# Mutating a minibinder against mRNA interferase

The target was mRNA interferase: MRTNTGEPTGTRMERINRGDVFWMGPDDSRGPTPSYSHPHVVVQDDVFNHSRITTVVVCALTSNLHRANEPGNVLLEVGEGNLPKQSVVVVSQISSVEKARLGERIGTLSDARVEQILAGLRFQQVSFFGR

The starting minibinder had 93 residues: SEFMKYLLKNGIQPELLPEYKKRKDGKTMWIDRFYNRKGELLLKVFTIFDLEKPEEFSVSVKVIRGISEEDREYIRKEKERQFREIATLIPEY

Folding the sequences together gives this model.
């Protein structure tokens, strides 16, 4: 439930911030071999990220650069976010995940970039419903 | 959820994530946007709270485009209910 009673060393518990990019940790419910570990960017406001709410909202990233052609997706620059491969933020692959499932932090996207992601998500919502 | 079913039935589509802003008075403002099927903005819902006492929040609405009084009030009440459920979880730990 709460994990802070045996709290790690004081300054090593890093907060999850909007724009942070993480590897997703293994899902133990999936058997002995973890499924894909895709980078995910946190798009949830820091009010929730820094709260006792146990979940965060993330968008998946892919190195399949052809996905940049899908409306609303965001093509990142080479090396952006300290990502090992140039990536596209797939705004349709937005999900709520437990904070405990976040793995290693890779890097952080700028606030302007997160706003582009959210604008892309909003654009996709409008196009879907505008049919 | 019953909320989502109501919205879809009435041709109202919520933005998936709220916008967050810090006000000049130090309070936090949360903005939820709702659109019609054409993608036009109908309504903004503002939830204003103090991070130290989020349970004393307020909810207000701004009508941008025609939306029935019934739908507007339903949305306002539901956003109030939803925030009240999580308000105690918002303070930093």

Nothing here was measured; every structure and every effect on binding was predicted.

## 1. Gln13Ser and Glu15Lys

Predicted binding strength for the Gln13Ser/Glu15Lys variant was lower than for the starting design, which remained the current lead. Binder Gln13 had rested against target Phe129, and binder Glu15 had formed a salt bridge with target Arg122. The variant could not be placed reliably. Repulsion between lysine and arginine was a plausible cause, although the serine may also have contributed.

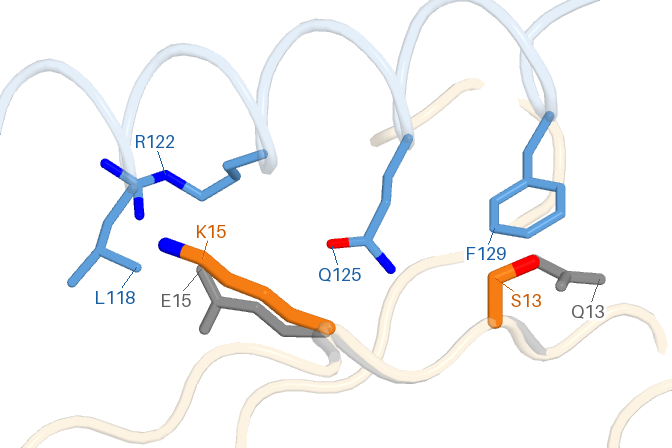
Gln13Ser and Glu15Lys overlaid on the earlier pose near target Arg122 and Phe129, with old side chains gray, new ones orange and target residues blue. The close-ups each come from a single predicted structure, whose polar contacts are dashed; the text goes by what most predictions agree on, which may be fewer bonds.

## 2. Gln13Tyr and Glu92Asn

In a word, the prediction for Gln13Tyr with Glu92Asn was worse, and neither was kept. No dependable binding arrangement emerged. Binder Glu92 had paired with target Arg15 and leaned on target His50. Neutral asparagine cannot form a salt bridge, which may have explained part of the loss.

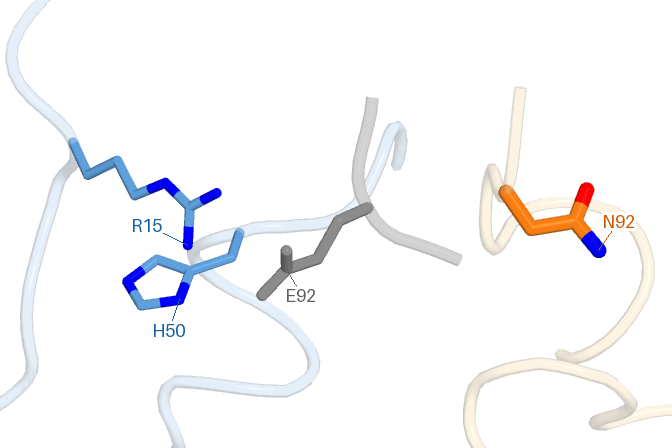
Glu92Asn overlaid on the earlier pose beside target Arg15 and His50.

## 3. Ile90Leu and Tyr93Asn

Together, Ile90Leu and Tyr93Asn raised predicted affinity, making this variant the current lead. In the binder's second helix, Ile90 had only grazed target Val47, Phe48 and Ser51, whereas leucine packed against Phe48. At the binder's tail, Asn93 preserved the packing on target Arg52 and added a hydrogen bond to it. Either gain could have outweighed binder Leu51's lost contact with target Val47.

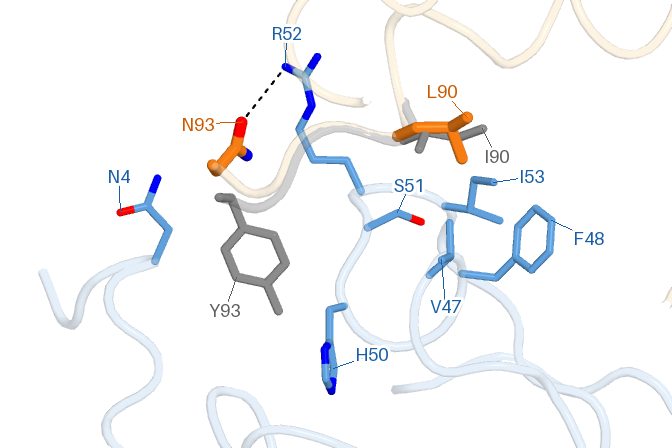
Ile90Leu and Tyr93Asn near target Phe48 and Arg52.

## 4. Pro14Glu and Tyr20Val

With Pro14Glu and Tyr20Val in place, modelled binding rose sharply, and both were carried forward. Binder loop position 14 kept its backbone hydrogen bond to target Gln125. On the binder's first strand, Tyr20 had contacted target Asp45, while valine also reached target Val47. Binder Pro18 gained contact with target Phe48, as binder Leu16 and Leu17 left target Leu121. A smaller residue 20 may have allowed a closer fit, but removing proline could also have relaxed the loop.

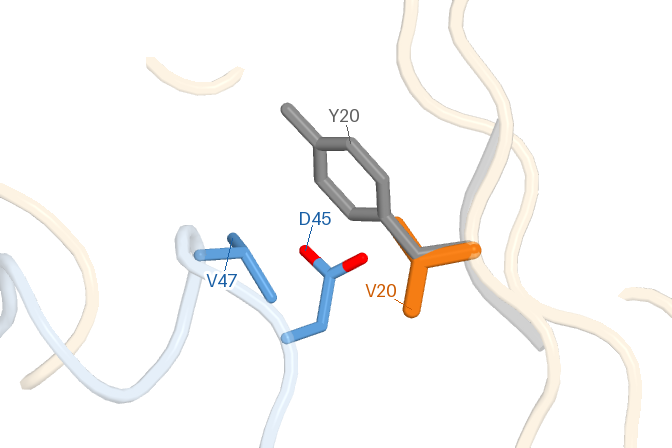
Tyr20Val beside target Asp45 and Val47.

## 5. Gly11Met and Leu90His

The Gly11Met/Leu90His variant was predicted to perform far worse than the current lead and was dropped. Binder Gly11 had lain just within reach of target Phe129, and binder Leu90, in the current lead, only brushed target Val47, Ser51 and Ile53. Polar histidine may have suited that largely hydrophobic patch poorly, but without a reliable complex the cause stayed uncertain.

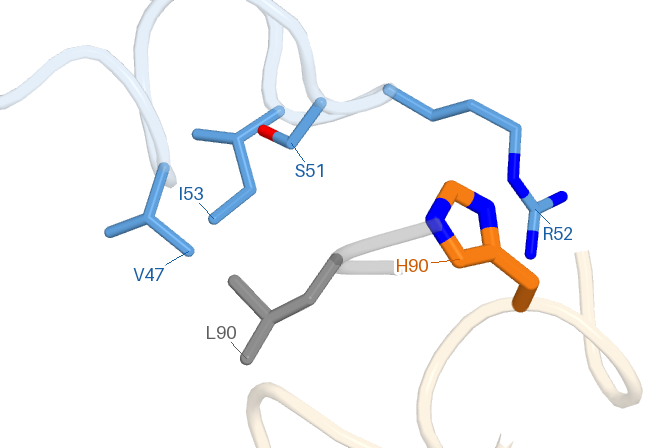
Leu90His overlaid on the earlier pose near target Val47, Ser51 and Ile53.

## 6. Glu15Asn and Asn93Ser

Computed binding strength with Glu15Asn and Asn93Ser was far below that of the current lead, which stood. Binder Asn15 lost the salt bridge to target Arg122 and merely skimmed target Gln125, while binder Ser93 gave up a faint contact with target Arg52. The bridge from binder Glu92 to target Arg15 also disappeared. Losing these charge pairs probably outweighed binder Pro91's new packing on target His50 and Ser51.

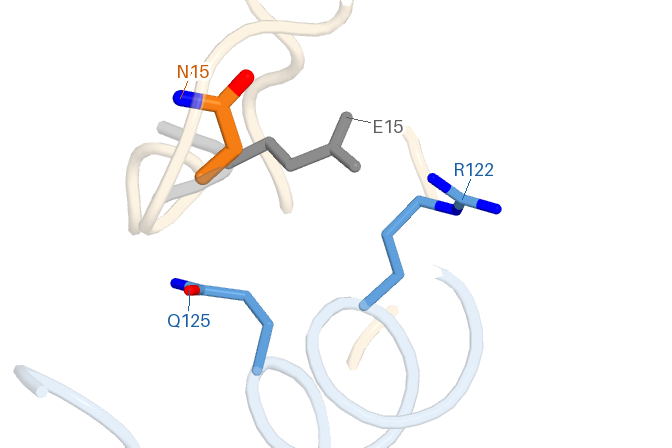
Glu15Asn near target Arg122 and Gln125.

## 7. Leu16His and Val20Asn

The predicted verdict on Leu16His with Val20Asn was much worse, so both were discarded. Binder Leu16 had packed on target Ile94 and made a backbone hydrogen bond to target Gln125; histidine held no lasting contact. The binder sat differently, with its Asn20 leaving target Asp45 and Val47 to graze target Gln124 and Gln125. These polar substitutions had apparently removed hydrophobic anchoring.

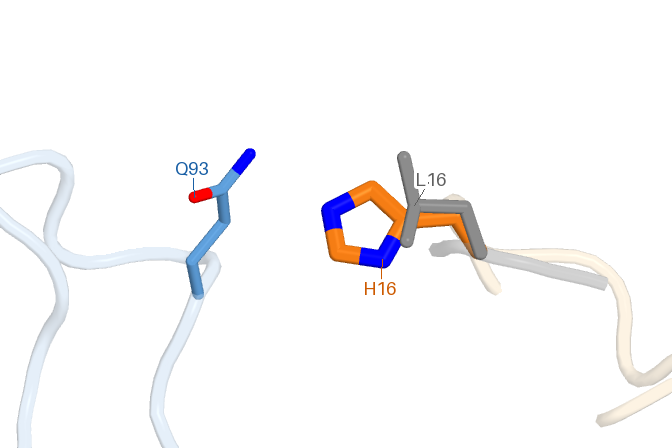
Leu16His near target Gln93, with the old binder overlaid on the new pose.

## 8. Leu16Val and Leu89Phe

Leu16Val and Leu89Phe greatly lowered predicted affinity and were not retained. Binder Val16 kept the backbone hydrogen bond to target Gln125 but exchanged target Ile94 for Leu121. Binder Phe89, like leucine, bonded backbone to backbone with target Arg52 and rested on target Ile53. Such modest contact changes did not explain so large a loss.

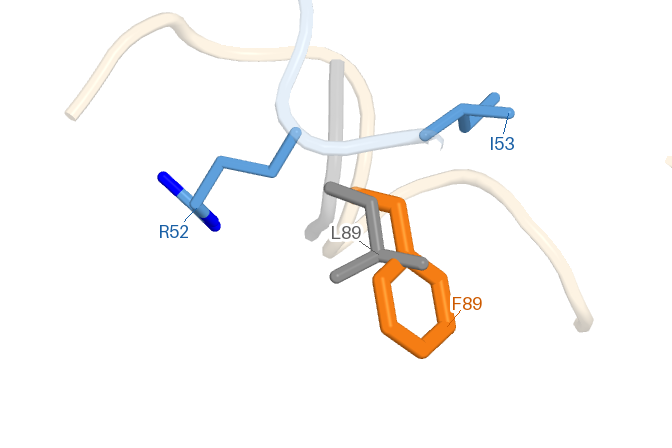
Leu89Phe beside target Arg52 and Ile53.

## 9. Gly39Leu and Leu89Trp

With Gly39Leu and Leu89Trp, predicted binding fell steeply, leaving the current lead unchanged. No trustworthy complex was obtained. Tryptophan may have been too bulky for the place binder Leu89 occupied against target Ile53. Alternatively, the binder's loop may have needed the flexibility of Gly39, which scarcely met target Val126.

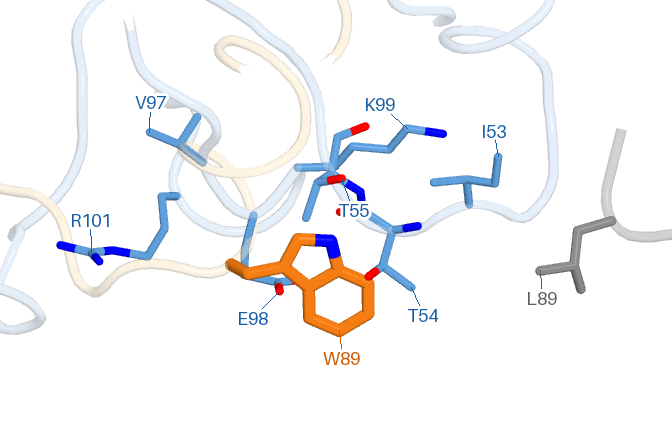
Leu89Trp overlaid on the earlier pose near target Ile53, Thr54 and Lys99.

## 10. Ile12Glu and Asn36Trp

Against the target, the Ile12Glu/Asn36Trp variant was expected to fare far worse than the current lead, and it was set aside. Both original loop residues had only brushed target Phe129, and the variant found no convincing placement. Added charge or bulk beside that aromatic ring may have been unfavorable, though the faint original contacts offered little evidence.

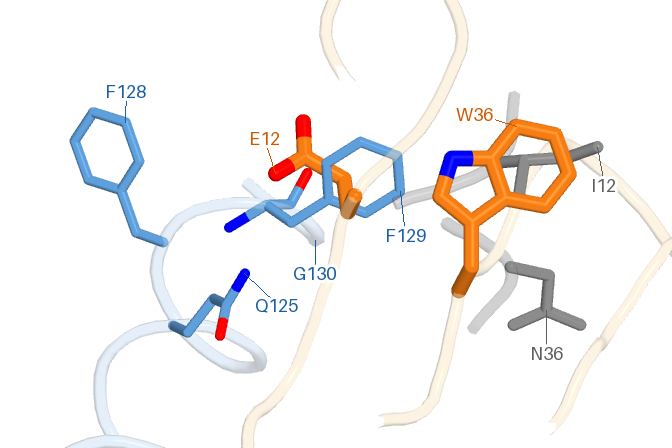
Ile12Glu and Asn36Trp overlaid on the earlier pose near target Phe128 and Phe129.

## 11. Thr88Ser and Leu90Phe

Predicted binding strength for Thr88Ser with Leu90Phe was lower than for the current lead, which was retained. Binder Ser88 preserved the backbone hydrogen bond to target Arg52. Binder Phe90 spread across target Val47, Phe48, Ser51 and Ile53, but binder Ile86 lost its hold on Ile53. The ring may have gained its contacts at the expense of the helix's fit.

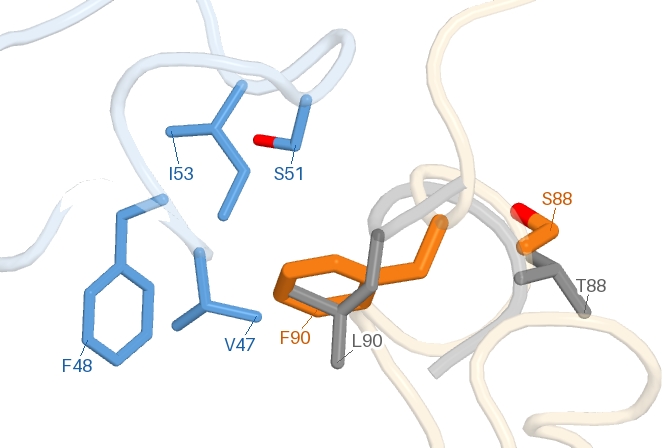
Thr88Ser and Leu90Phe near target Val47, Phe48, Ser51 and Ile53.

## 12. Leu17Ile and Leu89Gln

In a word, the computed effect of Leu17Ile with Leu89Gln was neutral, and the current lead stayed. Binder Ile17 kept target Val57 while trading target Val43 for Ile94 and Leu118, all hydrophobic partners. Binder Gln89 reproduced leucine's contacts with target Arg52 and Ile53, suggesting that this position accepted a flexible polar chain more readily than a ring.

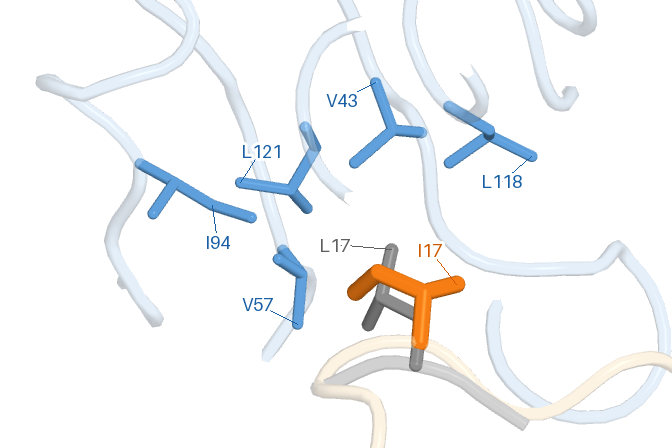
Leu17Ile among target Val43, Val57, Ile94 and Leu118.

## 13. Arg37Ser and Asn93Trp

Arg37Ser and Asn93Trp lowered modelled affinity, so neither was adopted. Binder Arg37 had lain against target Phe129, which the short serine hardly reached. Binder Trp93 packed on target Arg52, and binder Glu92 on target His50, but these gains apparently did not compensate.

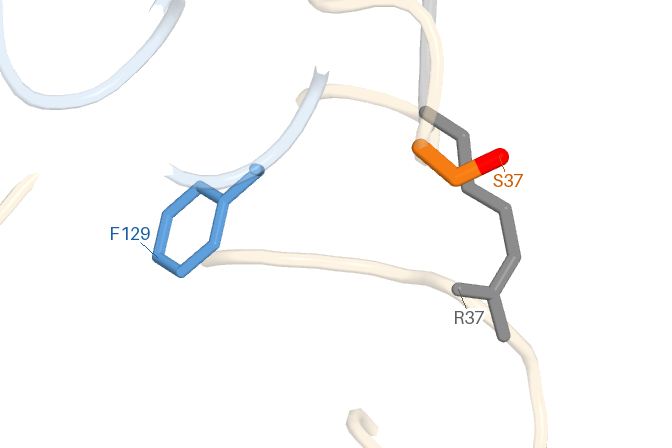
Arg37Ser beside target Phe129.

## 14. Gln13Leu and Trp30Leu

With Gln13Leu and Trp30Leu in place, predicted binding rose, and this variant became the current lead. Binder Leu13 added target Val126 to the existing contacts with Gln125 and Phe129, plausibly suiting that helix's hydrophobic face. On the binder's second strand, Leu30 still met target Phe48. Binder Leu16 regained target Leu121, and binder Arg37 hydrogen-bonded to the backbone of target Phe129, although binder Glu14 lost its bond to target Gln125. Neither mutation's share was isolated.

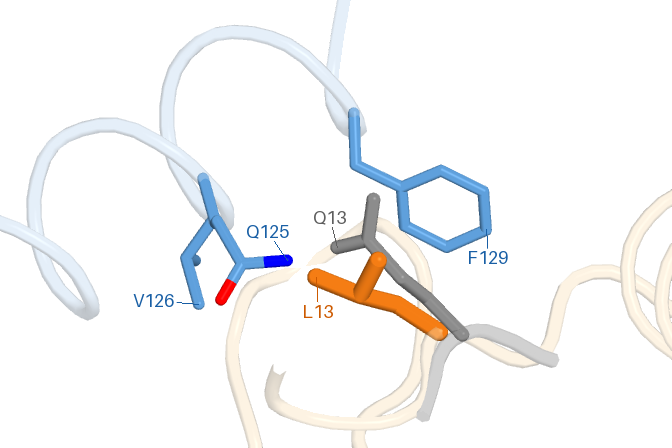
Gln13Leu beside target Gln125, Val126 and Phe129.

## 15. Ile86Phe and Leu90Phe

The Ile86Phe/Leu90Phe variant performed far worse than the current lead in the prediction and was rejected. Binder Ile86 had contacted target Ile53, and binder Leu90 target Phe48; each new ring touched both. Elsewhere, despite some gains, binder Leu16, Leu17 and Pro18 lost target Leu121, Val57 and Phe48, respectively. Extra bulk on the helix may have displaced this loop.

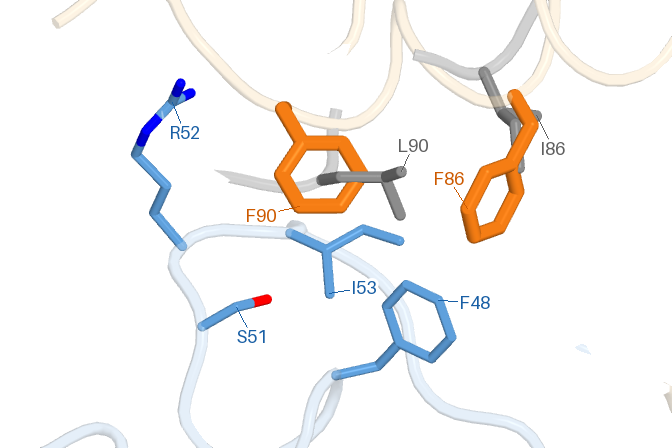
Ile86Phe and Leu90Phe near target Phe48 and Ile53, with the old binder overlaid on the new pose.

## 16. Ile86Leu and Thr88Asp

Expected binding strength with Ile86Leu and Thr88Asp was about level with the current lead, which was kept. Binder Leu86 no longer held target Ile53, suggesting that this contact was dispensable. Binder Asp88 retained the backbone hydrogen bond to target Arg52 without gaining a salt bridge.

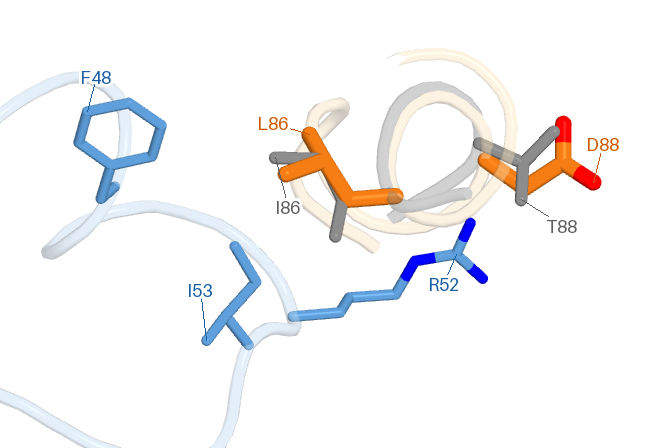
Ile86Leu and Thr88Asp near target Phe48, Arg52 and Ile53.

## 17. Leu89Tyr and Leu90Tyr

In short, the prediction for Leu89Tyr with Leu90Tyr was far worse, and both leucines stayed. Binder Tyr89 kept its backbone bond to target Arg52 but stopped packing against it. Binder Tyr90 left target Phe48 for Val47 and Ser51, hydrogen-bonding to the Val47 backbone. Aromatic rings again seemed a poor fit at this end of the helix.

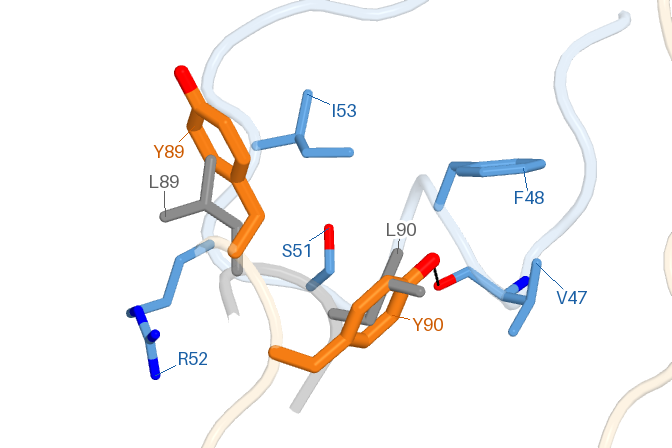
Leu89Tyr and Leu90Tyr near target Val47, Phe48, Ser51 and Arg52.

## 18. Val20Ala and Glu80Ile

Val20Ala and Glu80Ile left predicted affinity essentially unchanged and were not carried forward. Binder Ala20 lost target Val47 but stayed against target Asp45 and added a backbone hydrogen bond to it, perhaps an even trade. Binder position 80 had no persistent target contact with either side chain.

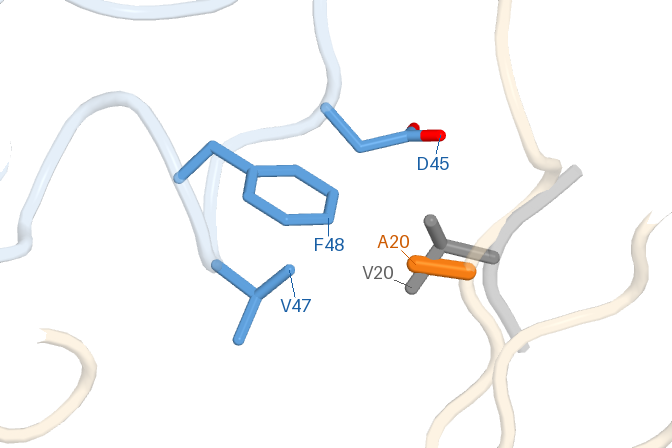
Val20Ala near target Asp45, Val47 and Phe48.

## The best design and what the target favors

Variant 14 was best overall, ranking far above the start with a confidently predicted interface. It carried Gln13Leu, Pro14Glu, Tyr20Val, Trp30Leu, Ile90Leu and Tyr93Asn.

Its sequence was: SEFMKYLLKNGILEELLPEVKKRKDGKTMLIDRFYNRKGELLLKVFTIFDLEKPEEFSVSVKVIRGISEEDREYIRKEKERQFREIATLLPEN

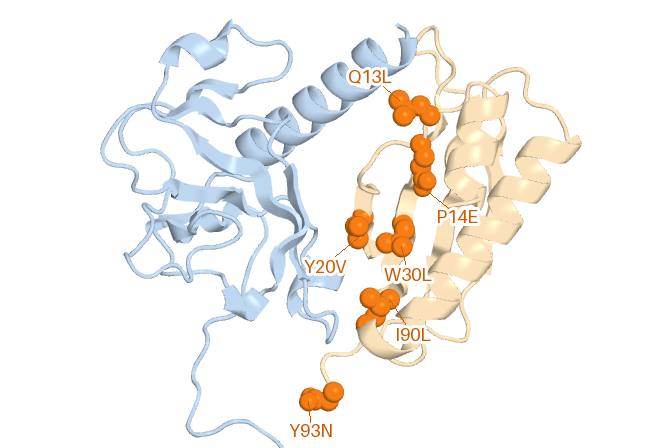
The final complex, with the target pale blue, the binder pale orange and side chains differing from the start as orange spheres.

Because mutations came in pairs, preferences at single positions remained inferences. Along the target helix bearing Leu121 to Phe129, the predictions favored leucines at binder positions 13 and 16, glutamate at 15 opposite target Arg122, and arginine at 37 against target Phe129. They also favored an aliphatic residue at binder position 17 against target Val57, and valine or alanine at 20 beside target Asp45.

Around target Phe48 to Ile53, they favored leucine at binder positions 30 and 90, leucine or glutamine at 89, and backbone hydrogen bonds to target Arg52, with binder Glu92 paired to target Arg15. They argued against removing either salt bridge, making positions 16 and 20 polar together, or placing rings at 89 and 90, even where a ring added contacts.